# Editing a minibinder against an immunity MXAN-0049 domain protein

A tryptophan on a short helix marked the binding site of the target, an immunity MXAN-0049 protein domain-containing protein from Flavobacteriaceae. The site also included a hydrophobic loop, an aspartate-rich stretch and several arginines.

Target sequence: MNYRFSTFYKRDVNFVYDQELNSISWLNLRSGAILETNISLVYTIDKIDTYISEYDFLPVIGIPLVSEKGMIIFEDLKEGHLQFIPVVIKDKLGNQNTNFFALNILNTIPCLDKDKSIFELDEDGDYDIKKFFIKRDSLVNYTIVRMEEHRSYIIINEEFKKRCEEAGLKGVEFIEEGHSIYTDI

Starting 67-residue minibinder: MRLSERELRREIRRELKRFGLSSDAADDVIDYLQSNGYTLYQIYEVFKDDDGHFDDFSKLIELLRER

Here is the predicted structure of the unmutated complex.
């Protein structure tokens, strides 16, 4: 069984990638290339609340954020699979949080099951996926990847899911194959 | 008569693609905004009430908060 990795937060808050302070475009965070930076990536929010300490993943654009606890759980994937980039979260009051790292996923593979999935191709030939299935055995050599057909899809296997659950990591949802993003399919 | 979820998402994708985003990057933006509590209708309304100056992701978020 493979899953789409999805993050959430308890409150309706915006953790915003600070494109003015960060030299790396948020689009390039999704490329799978090793990011060469000596400086922490900056994210902003109106006010850092007390719930942030309860989360091991945060919903941000393009690349998920993971807590130090989560980084330690997946440290063995550093070679060839993941890069952890230090992050600073700043609020409008001058407070900072440094417990998070950007989770750069280094492998992008073709893994969409085009026979079982429901999708449309737009005028540019890009995928508009309504219901996803993953090709059998496409993740045999991987634990976590980006889908080459649609890079907003981060796909994980049972091992990744099990490690998150056994460690009690919070702020993540594992969306099963065959889930539709629309209520009418 | 209101647009369906599919119609709203398609229109938002079209607008984001006009700013030079690929389809998957546009979906990243939509998914991010939904994970932060915005409905597809709220996101769509930003494009209908503005003159189309949304080349800054942070600015889009600020505009949604004002609505």
């Amino acid at each position: 069984m493979n899953y789409r990795f999805s993050t959430f937060y308890k409150r309706d808050v915006n953790f915003v990638y600070d494109q003015e302070l960060n030299s790396i475009s948020w689009l390039n965070l999704r490329s799978g290339a090793i990011l060469e930076t000596n400086i922490s990536l900056v994210y902003t929010i109106d006010k850092i609340d007390t719930y942030i300490s309860e989360y091991d993943f945060l919903p941000v654009i393009g690349i998920p954020l993971v807590s130090e606890k989560g980084m330690i759980i997946f440290e063995d994937l550093k070679e060839g699979h993941l890069q952890f980039i230090p992050v600073v979260i700043k609020d409008k009051l001058g407070n900072q949080n440094t417990n998070f790292f950007a989770l750069n996923i280094l492998n992008t593979i073709p893994c969409l099951d085009k026979d079982k999935s429901i999708f449309e191709l737009d005028e540019d030939g890009d995928y508009d996926i309504k219901k996803f299935f993953i090709k059998r055995d496409s993740l045999v050599n991987y634990t976590i990847v980006r889908m080459e057909e649609h890079r907003s899809y981060i796909i994980i296997n049972e091992e990744f899911k099990k490690r998150c659950e056994e460690a009690g990591l919070k702020g993540v949802e594992f969306i099963e194959e065959g889930h539709s993003i629309y209520t009418d399919i | 008569m209101r647009l369906s979820e599919r119609e709203l998402r398609r229109e938002i994708r079209r607008e984001l693609k006009r700013f030079g985003l690929s389809s998957d990057a546009a979906d990243d933006v939509i998914d991010y905004l939904q994970s932060n509590g915005y409905t597809l209708y709220q996101i769509y309304e930003v494009f209908k009430d503005d003159d189309g100056h949304f080349d800054d992701f942070s600015k889009l978020i600020e505009l949604l908060r004002e609505r």

All structures and outcomes described here were computed with a structural model, and remain plausible predictions that no measurement has verified.

In the starting complex, the binder's second helix placed Val29 against target Trp26 and Tyr32 against the target loop from Pro59 to Ile61. Its first helix presented basic side chains to the aspartates, and its fourth reached target Asn14, Asp46 and Ile61. Each round applied edits to the baseline, the best design up to that point, and was compared with it.

## E5K + I61F

Predicted affinity was much lower with E5K + I61F. Binder Glu5, in the first helix, had only grazed target Ile181, Tyr182 and Thr183, while binder Ile61, in the fourth, had rested against target Asn14. The variant could not be placed reliably on the target. Either the charge reversal or crowding by the larger ring might have been responsible.

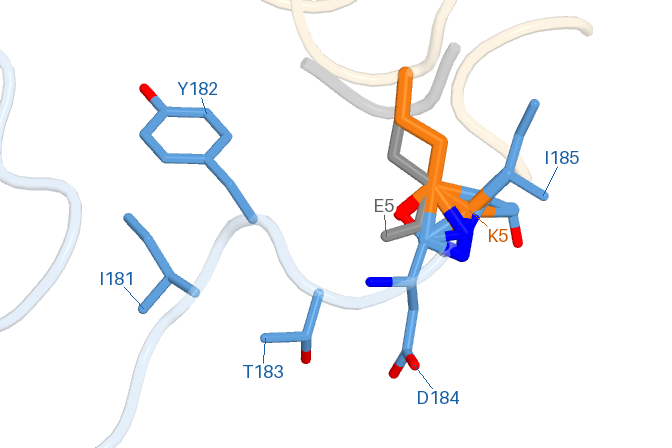
Binder edit E5K is shown near target Ile181 to Ile185, with the old side chain gray, the new one orange and target residues blue. In every panel, a dashed line is a polar contact in that particular model; a bond that most other predictions lack is treated as absent in the text.

## S23N + R65E

The calculation strongly disfavored S23N + R65E, and no dependable binding mode emerged. Binder Ser23, at the start of the second helix, had hydrogen-bonded to target Asp122 and Asp126, a geometry that the longer asparagine might not reproduce. Binder Arg65, in the fourth helix, had formed a salt bridge with target Asp46, so glutamate probably replaced attraction with repulsion.

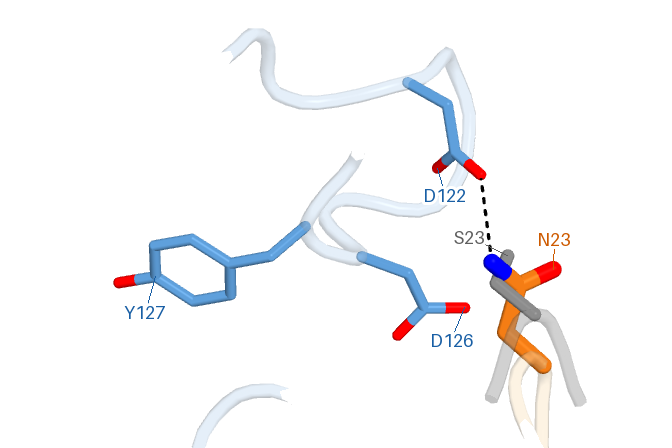
Binder edit S23N is shown with target Asp122, Asp126 and Tyr127.

## D27N + S35Q

D27N + S35Q was predicted to weaken binding greatly. Along the second helix, binder Asp27 had lain against target His150 and hydrogen-bonded to it, whereas Ser35 had scarcely reached target Thr7 and Pro59. Asparagine retains the shape of aspartate without its charge and may have been a poorer partner for the histidine, but the modelled complex was too uncertain to tell.

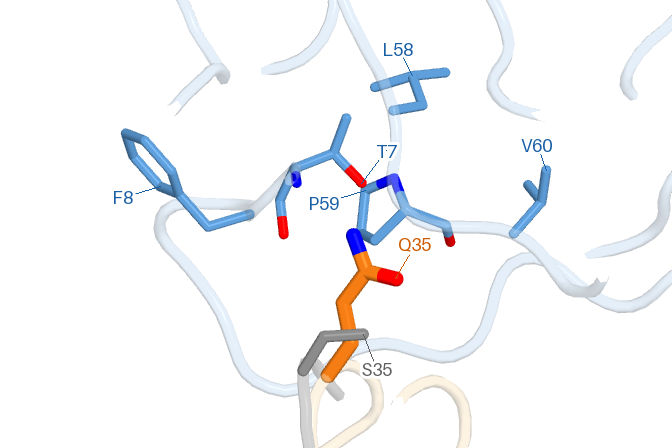
Binder edit S35Q is overlaid on the baseline pose near target Thr7, Phe8 and Pro59.

## D24F + Y32F

The predicted effect of D24F + Y32F was strongly negative, leaving the binder's position unresolved. In the second helix, binder Asp24 had paired with target Arg30 and hydrogen-bonded to the backbone of Arg151. Binder Tyr32 had hydrogen-bonded to the backbone of target Phe15. A phenylalanine side chain can supply none of these polar interactions, which plausibly accounted for the loss.

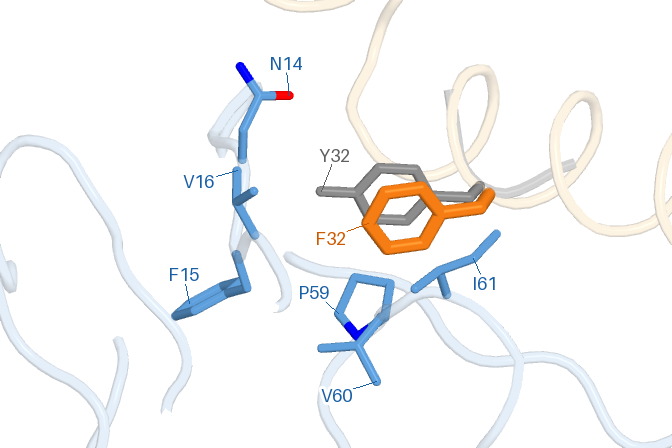
Binder edit Y32F is overlaid on the baseline pose beside target Phe15, Pro59, Val60 and Ile61.

## R9K + D24N

R9K + D24N was predicted to be highly damaging. Binder Arg9, in the first helix, had leaned on target Ile181 and Tyr182, and lysine kept its charge but lacked its flat guanidinium group. Asparagine at binder position 24 could still hydrogen-bond but could not form the salt bridge with target Arg30. Although both edits were conservative, they gave no credible complex.

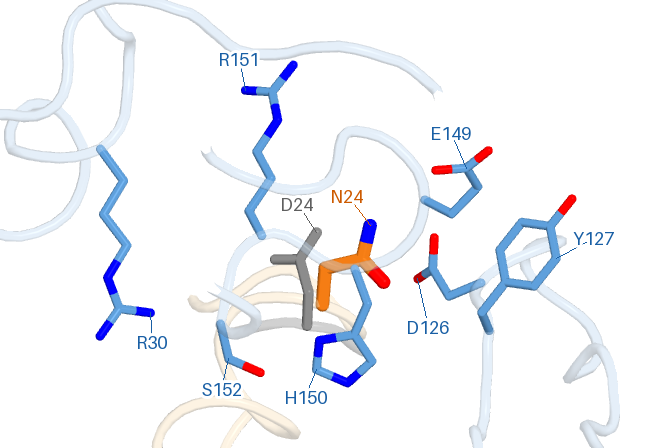
Binder edit D24N is shown with target Arg30, His150 and Arg151.

## R9K + N36M

With R9K + N36M, predicted affinity was again far lower, and the binder had no settled placement. Binder Asn36, at the end of the second helix, had contacted target Val13 and Asn14, and methionine replaced its amide with a longer, nonpolar chain. R9K had now appeared in two disfavored pairs, but neither isolated its effect.

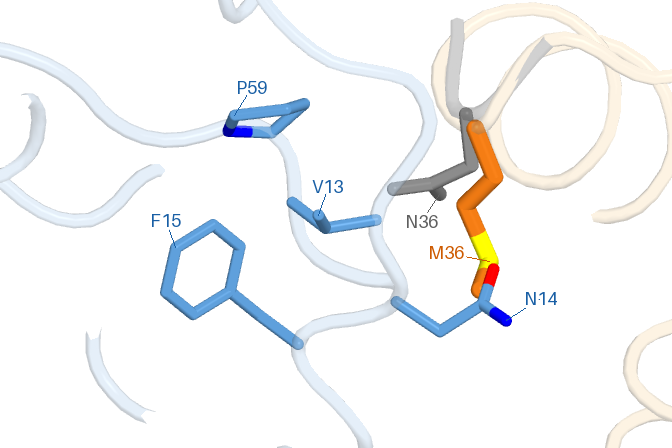
Binder edit N36M is overlaid on the baseline pose near target Val13, Asn14 and Phe15.

## R9M + S23D

R9M + S23D was heavily disfavored by the calculation. Methionine removed the charge from the binder side chain lying against target Ile181 and Tyr182. Aspartate at binder position 23 put a negative charge where serine had bonded to target Asp122 and Asp126. Repulsion was a reasonable explanation, although there was no trustworthy structure to confirm it.

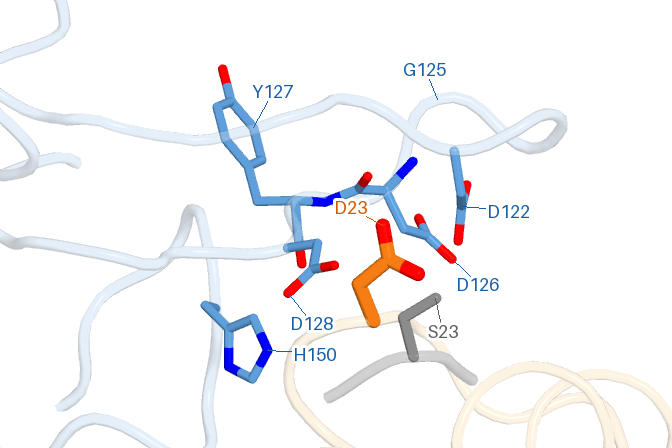
Binder edit S23D is overlaid on the baseline pose beside target Asp122, Asp126 and Asp128.

## R13K + D24P

R13K + D24P had a large negative predicted effect and yielded no reliable complex. Binder Arg13, in the first helix, had bridged target Asp122 and Asp128 while bonding to the backbone of Tyr127, a network that lysine would struggle to span. Proline at binder position 24 removed a partner of target Arg30 and may also have strained the helix.

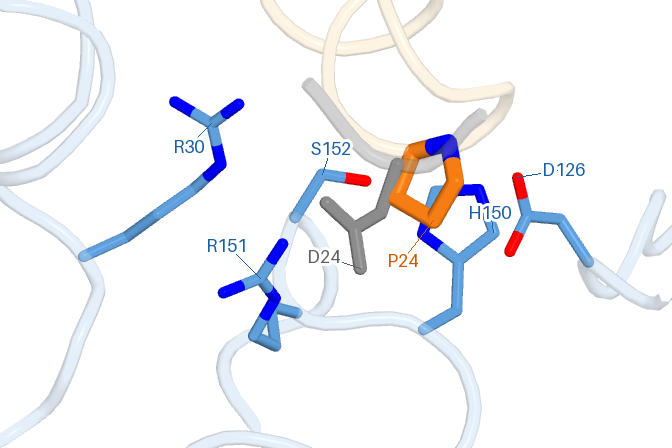
Binder edit D24P is shown with target Arg30, His150, Arg151 and Ser152.

## K17N + D31E

Binding was predicted to weaken sharply with K17N + D31E. Binder Lys17, in the first helix, had formed salt bridges with target Asp122 and Asp124, which a neutral asparagine could not maintain. Binder Asp31, in the second, had paired with target Arg4, and glutamate extended that charge outward. The new contacts could not be determined.

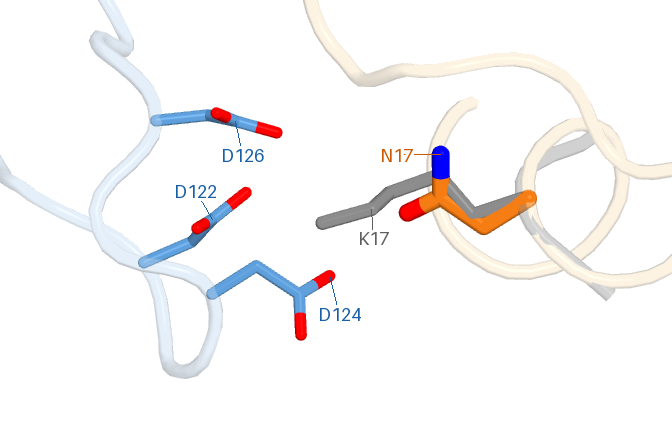
Binder edit K17N is overlaid on the baseline pose near target Asp122, Asp124 and Asp126.

## Y32R + R65M

Y32R + R65M was predicted to be severely damaging, with no well-defined binding mode. Arginine at binder position 32 brought a charge to the nonpolar surface of target Pro59, Val60 and Ile61, which probably suited an aromatic ring better. Methionine at binder position 65 could not form the salt bridge with target Asp46. The starting design remained the baseline.

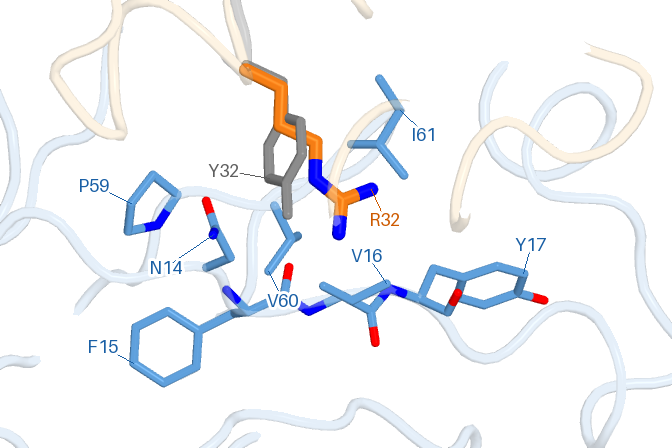
Binder edit Y32R is overlaid on the baseline pose beside target Phe15, Pro59, Val60 and Ile61.

## S35K + R65K

Predicted affinity was higher with S35K + R65K, and both edits entered the baseline. Where serine had made only marginal contact, binder Lys35 lay along target Pro59 and hydrogen-bonded to target Ser6. Lysine offers a long hydrocarbon stem and a terminal donor, which appeared to suit these two partners.

Binder Lys65 retained the salt bridge with target Asp46 but gave up the arginine's contact with target Asn14. Elsewhere, binder Phe57 gained contact with target Trp26. The added reach at position 35 was a plausible source of the gain, although the two edits were not separated.

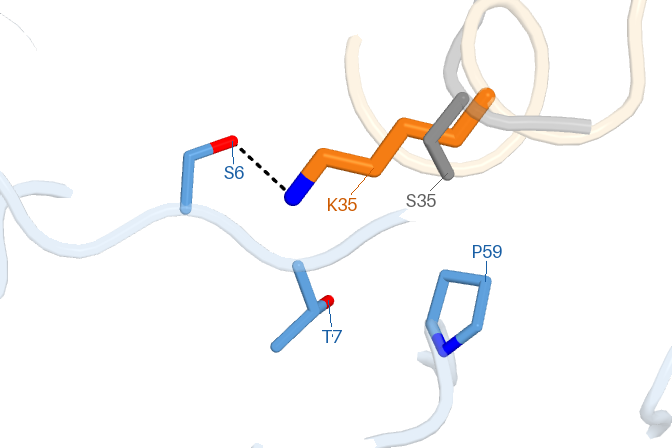
Binder edit S35K is shown with target Ser6, Thr7 and Pro59.

## S23Y + D31T

Against the new baseline, S23Y + D31T was strongly disfavored by the calculation. Binder Ser23 had bonded to target Asp122 and sat against Asp126, where a tyrosine ring may have fitted poorly. Threonine at binder position 31 removed the charge that had paired with target Arg4. The binder's placement was too doubtful to distinguish these explanations.

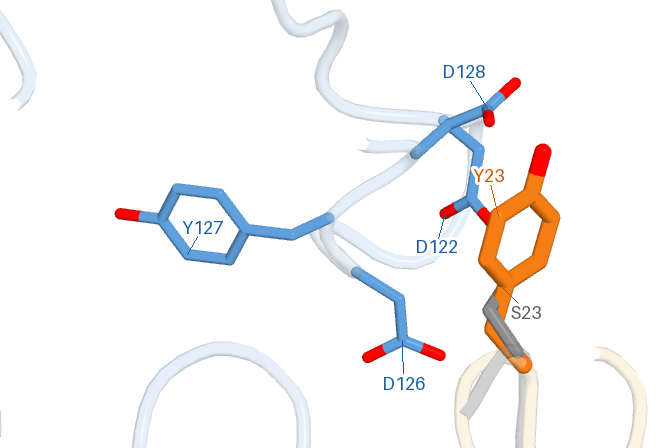
Binder edit S23Y is overlaid on the baseline pose near target Asp122, Asp126, Tyr127 and Asp128.

## R13H + F57V

R13H + F57V gave much lower predicted affinity and no convincing complex. Histidine, being shorter and mostly neutral, was unlikely to preserve the salt bridge between binder Arg13 and target Asp128. Binder Phe57, in the fourth helix, had touched both target Trp26 and target Ile61, and valine was probably too small to cover them.

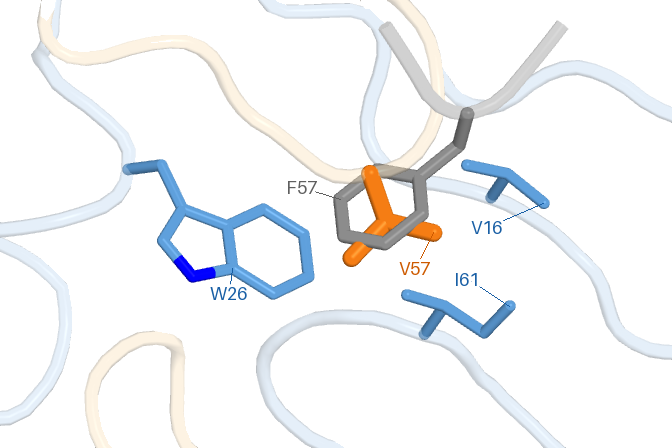
Binder edit F57V is shown with target Val16, Trp26 and Ile61.

## R13N + D24Q

The predicted effect of R13N + D24Q was large and negative. The edits neutralized the binder's side of two salt bridges, from Arg13 to target Asp128 and from Asp24 to target Arg30. The binder could no longer be positioned with confidence, suggesting that an amide was an inadequate substitute for at least one of those charges.

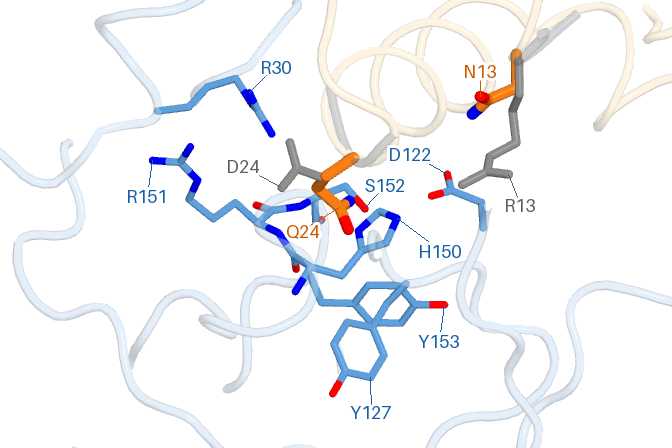
Binder edits R13N + D24Q are overlaid on the baseline pose near target Arg30, Asp122, Tyr127 and Arg151.

## Y32L + F57G

Y32L + F57G was predicted to weaken binding greatly. Binder Leu32 still touched target Ile61 but lost the tyrosine's contact with target Val60 and its hydrogen bond to the Phe15 backbone. Binder Gly57 made no persistent contact with the target.

The changes spread along the interface. Binder Val29 separated from target Trp26, binder Asp28 no longer packed against target Arg30, and binder Asp24 lost its bond to the backbone of target Arg151. A new salt bridge from binder Arg14 to target Glu123 and new packing of binder Asp24 against target Arg30 did not compensate. Together, the two rings appeared to have helped seat the second helix.

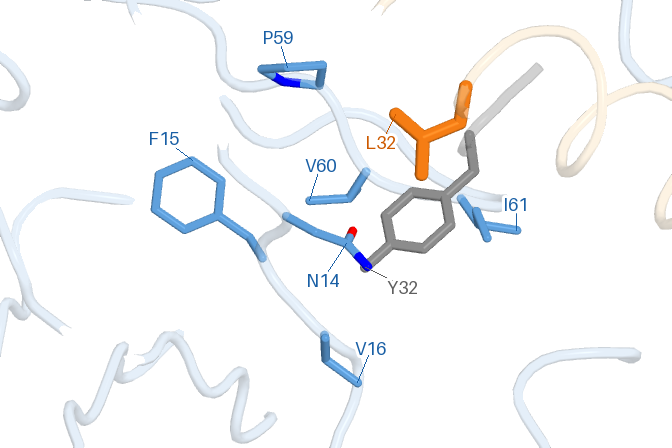
Binder edit Y32L is shown with target Phe15, Pro59, Val60 and Ile61.

## S22Y + D27N

The calculation heavily disfavored S22Y + D27N and left the complex poorly defined. Binder Ser22, in the loop before the second helix, had only brushed target Asp126, so its contacts explained little. The recurrence of D27N was consistent with target His150 preferring a charged partner, but the bulky tyrosine could also have been responsible.

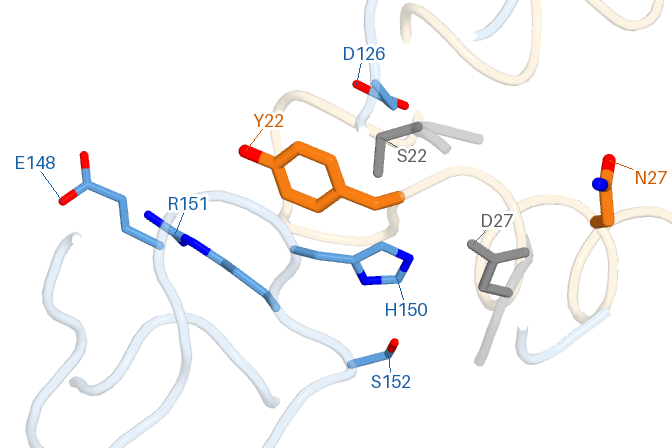
Binder edits S22Y + D27N are shown with target Asp126, His150 and Arg151.

## S23H + D55T

S23H + D55T was predicted to be very damaging, and no secure binding mode was found. Binder Asp55, in a loop, had made only glancing contact with target Gln19, though it might have supported the binder's own fold. Histidine at binder position 23 may have disrupted the hydrogen bond to target Asp122 without adding useful packing.

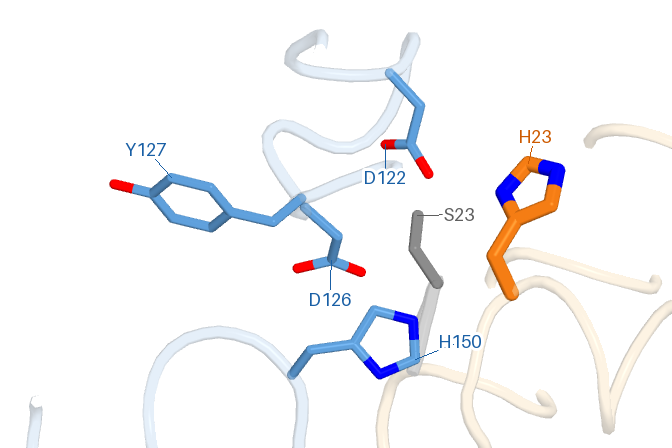
Binder edit S23H is shown with target Asp122, Asp126, Tyr127 and His150.

## S23I + N36S

S23I + N36S was predicted to strengthen binding, and both edits were carried forward. Binder Ile23 gave up the hydrogen bond to target Asp122 but nestled against target Asp122, Asp126, Tyr127 and Asp128, while its backbone bonded to Asp126. Even an acidic stretch exposes carbon surface, and a compact, branched side chain may have fitted it better than asparagine, aspartate, tyrosine or histidine.

Binder Ser36 hydrogen-bonded to target Asn14, which asparagine had only rested against, so either edit could have contributed. The gain came although binder Arg13 no longer packed against target Asp128 and binder Asp31 lost its salt bridge with target Arg4.

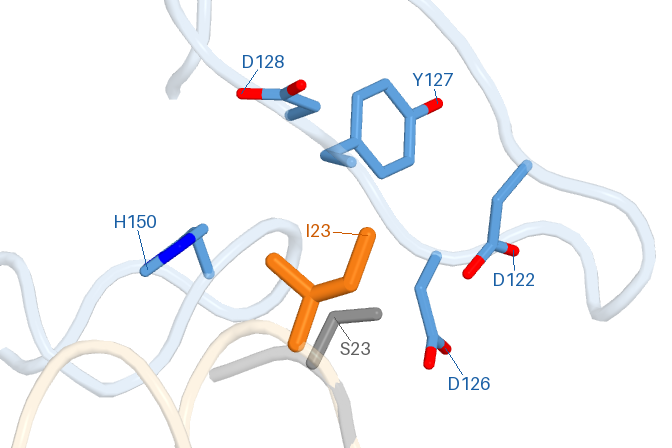
Binder edit S23I is shown with target Asp122, Asp126, Tyr127 and Asp128.

## S23I + S35K + N36S + R65K

The best design overall carried S23I + S35K + N36S + R65K. Its predicted affinity was far higher than that of the starting design, and its interface was modelled with confidence.

Final sequence: MRLSERELRREIRRELKRFGLSIDAADDVIDYLQKSGYTLYQIYEVFKDDDGHFDDFSKLIELLKER

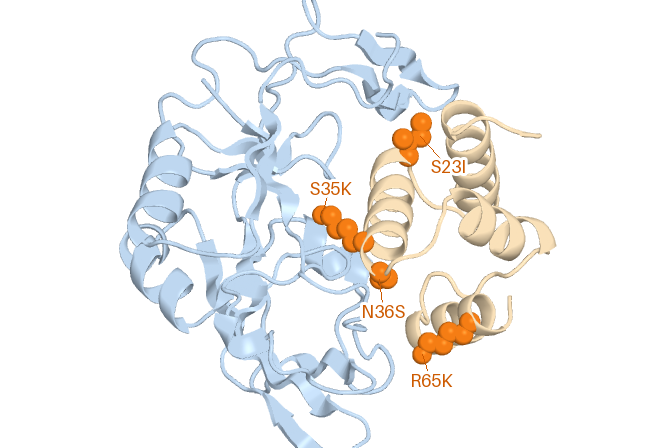
The whole final complex is shown with the target pale blue, the binder pale orange and the side chains that differ from the start as orange spheres.

## What the predictions favored at this site

Because every round combined two edits, preferences at single positions remained inferences. The predictions favored a nonpolar center, with binder Val29 and Phe57 on target Trp26, and binder Tyr32 covering target Val60 and Ile61 while bonding to the Phe15 backbone. Complementary polar groups surrounded it. Basic binder residues at 13, 17 and 65 met target aspartates, acidic ones at 24 and 28 met target Arg30, and binder Asp27 met target His150.

The predicted gains came with a branched hydrophobic side chain at binder position 23, a long hydrogen-bond donor at 35, a small hydroxyl at 36 and a retained positive charge at 65. The calculations argued against designs that shrank the aromatics at 32 and 57, removed the charges at 13, 17, 24, 27 or 65, or placed an acid, an amide or a ring at 23.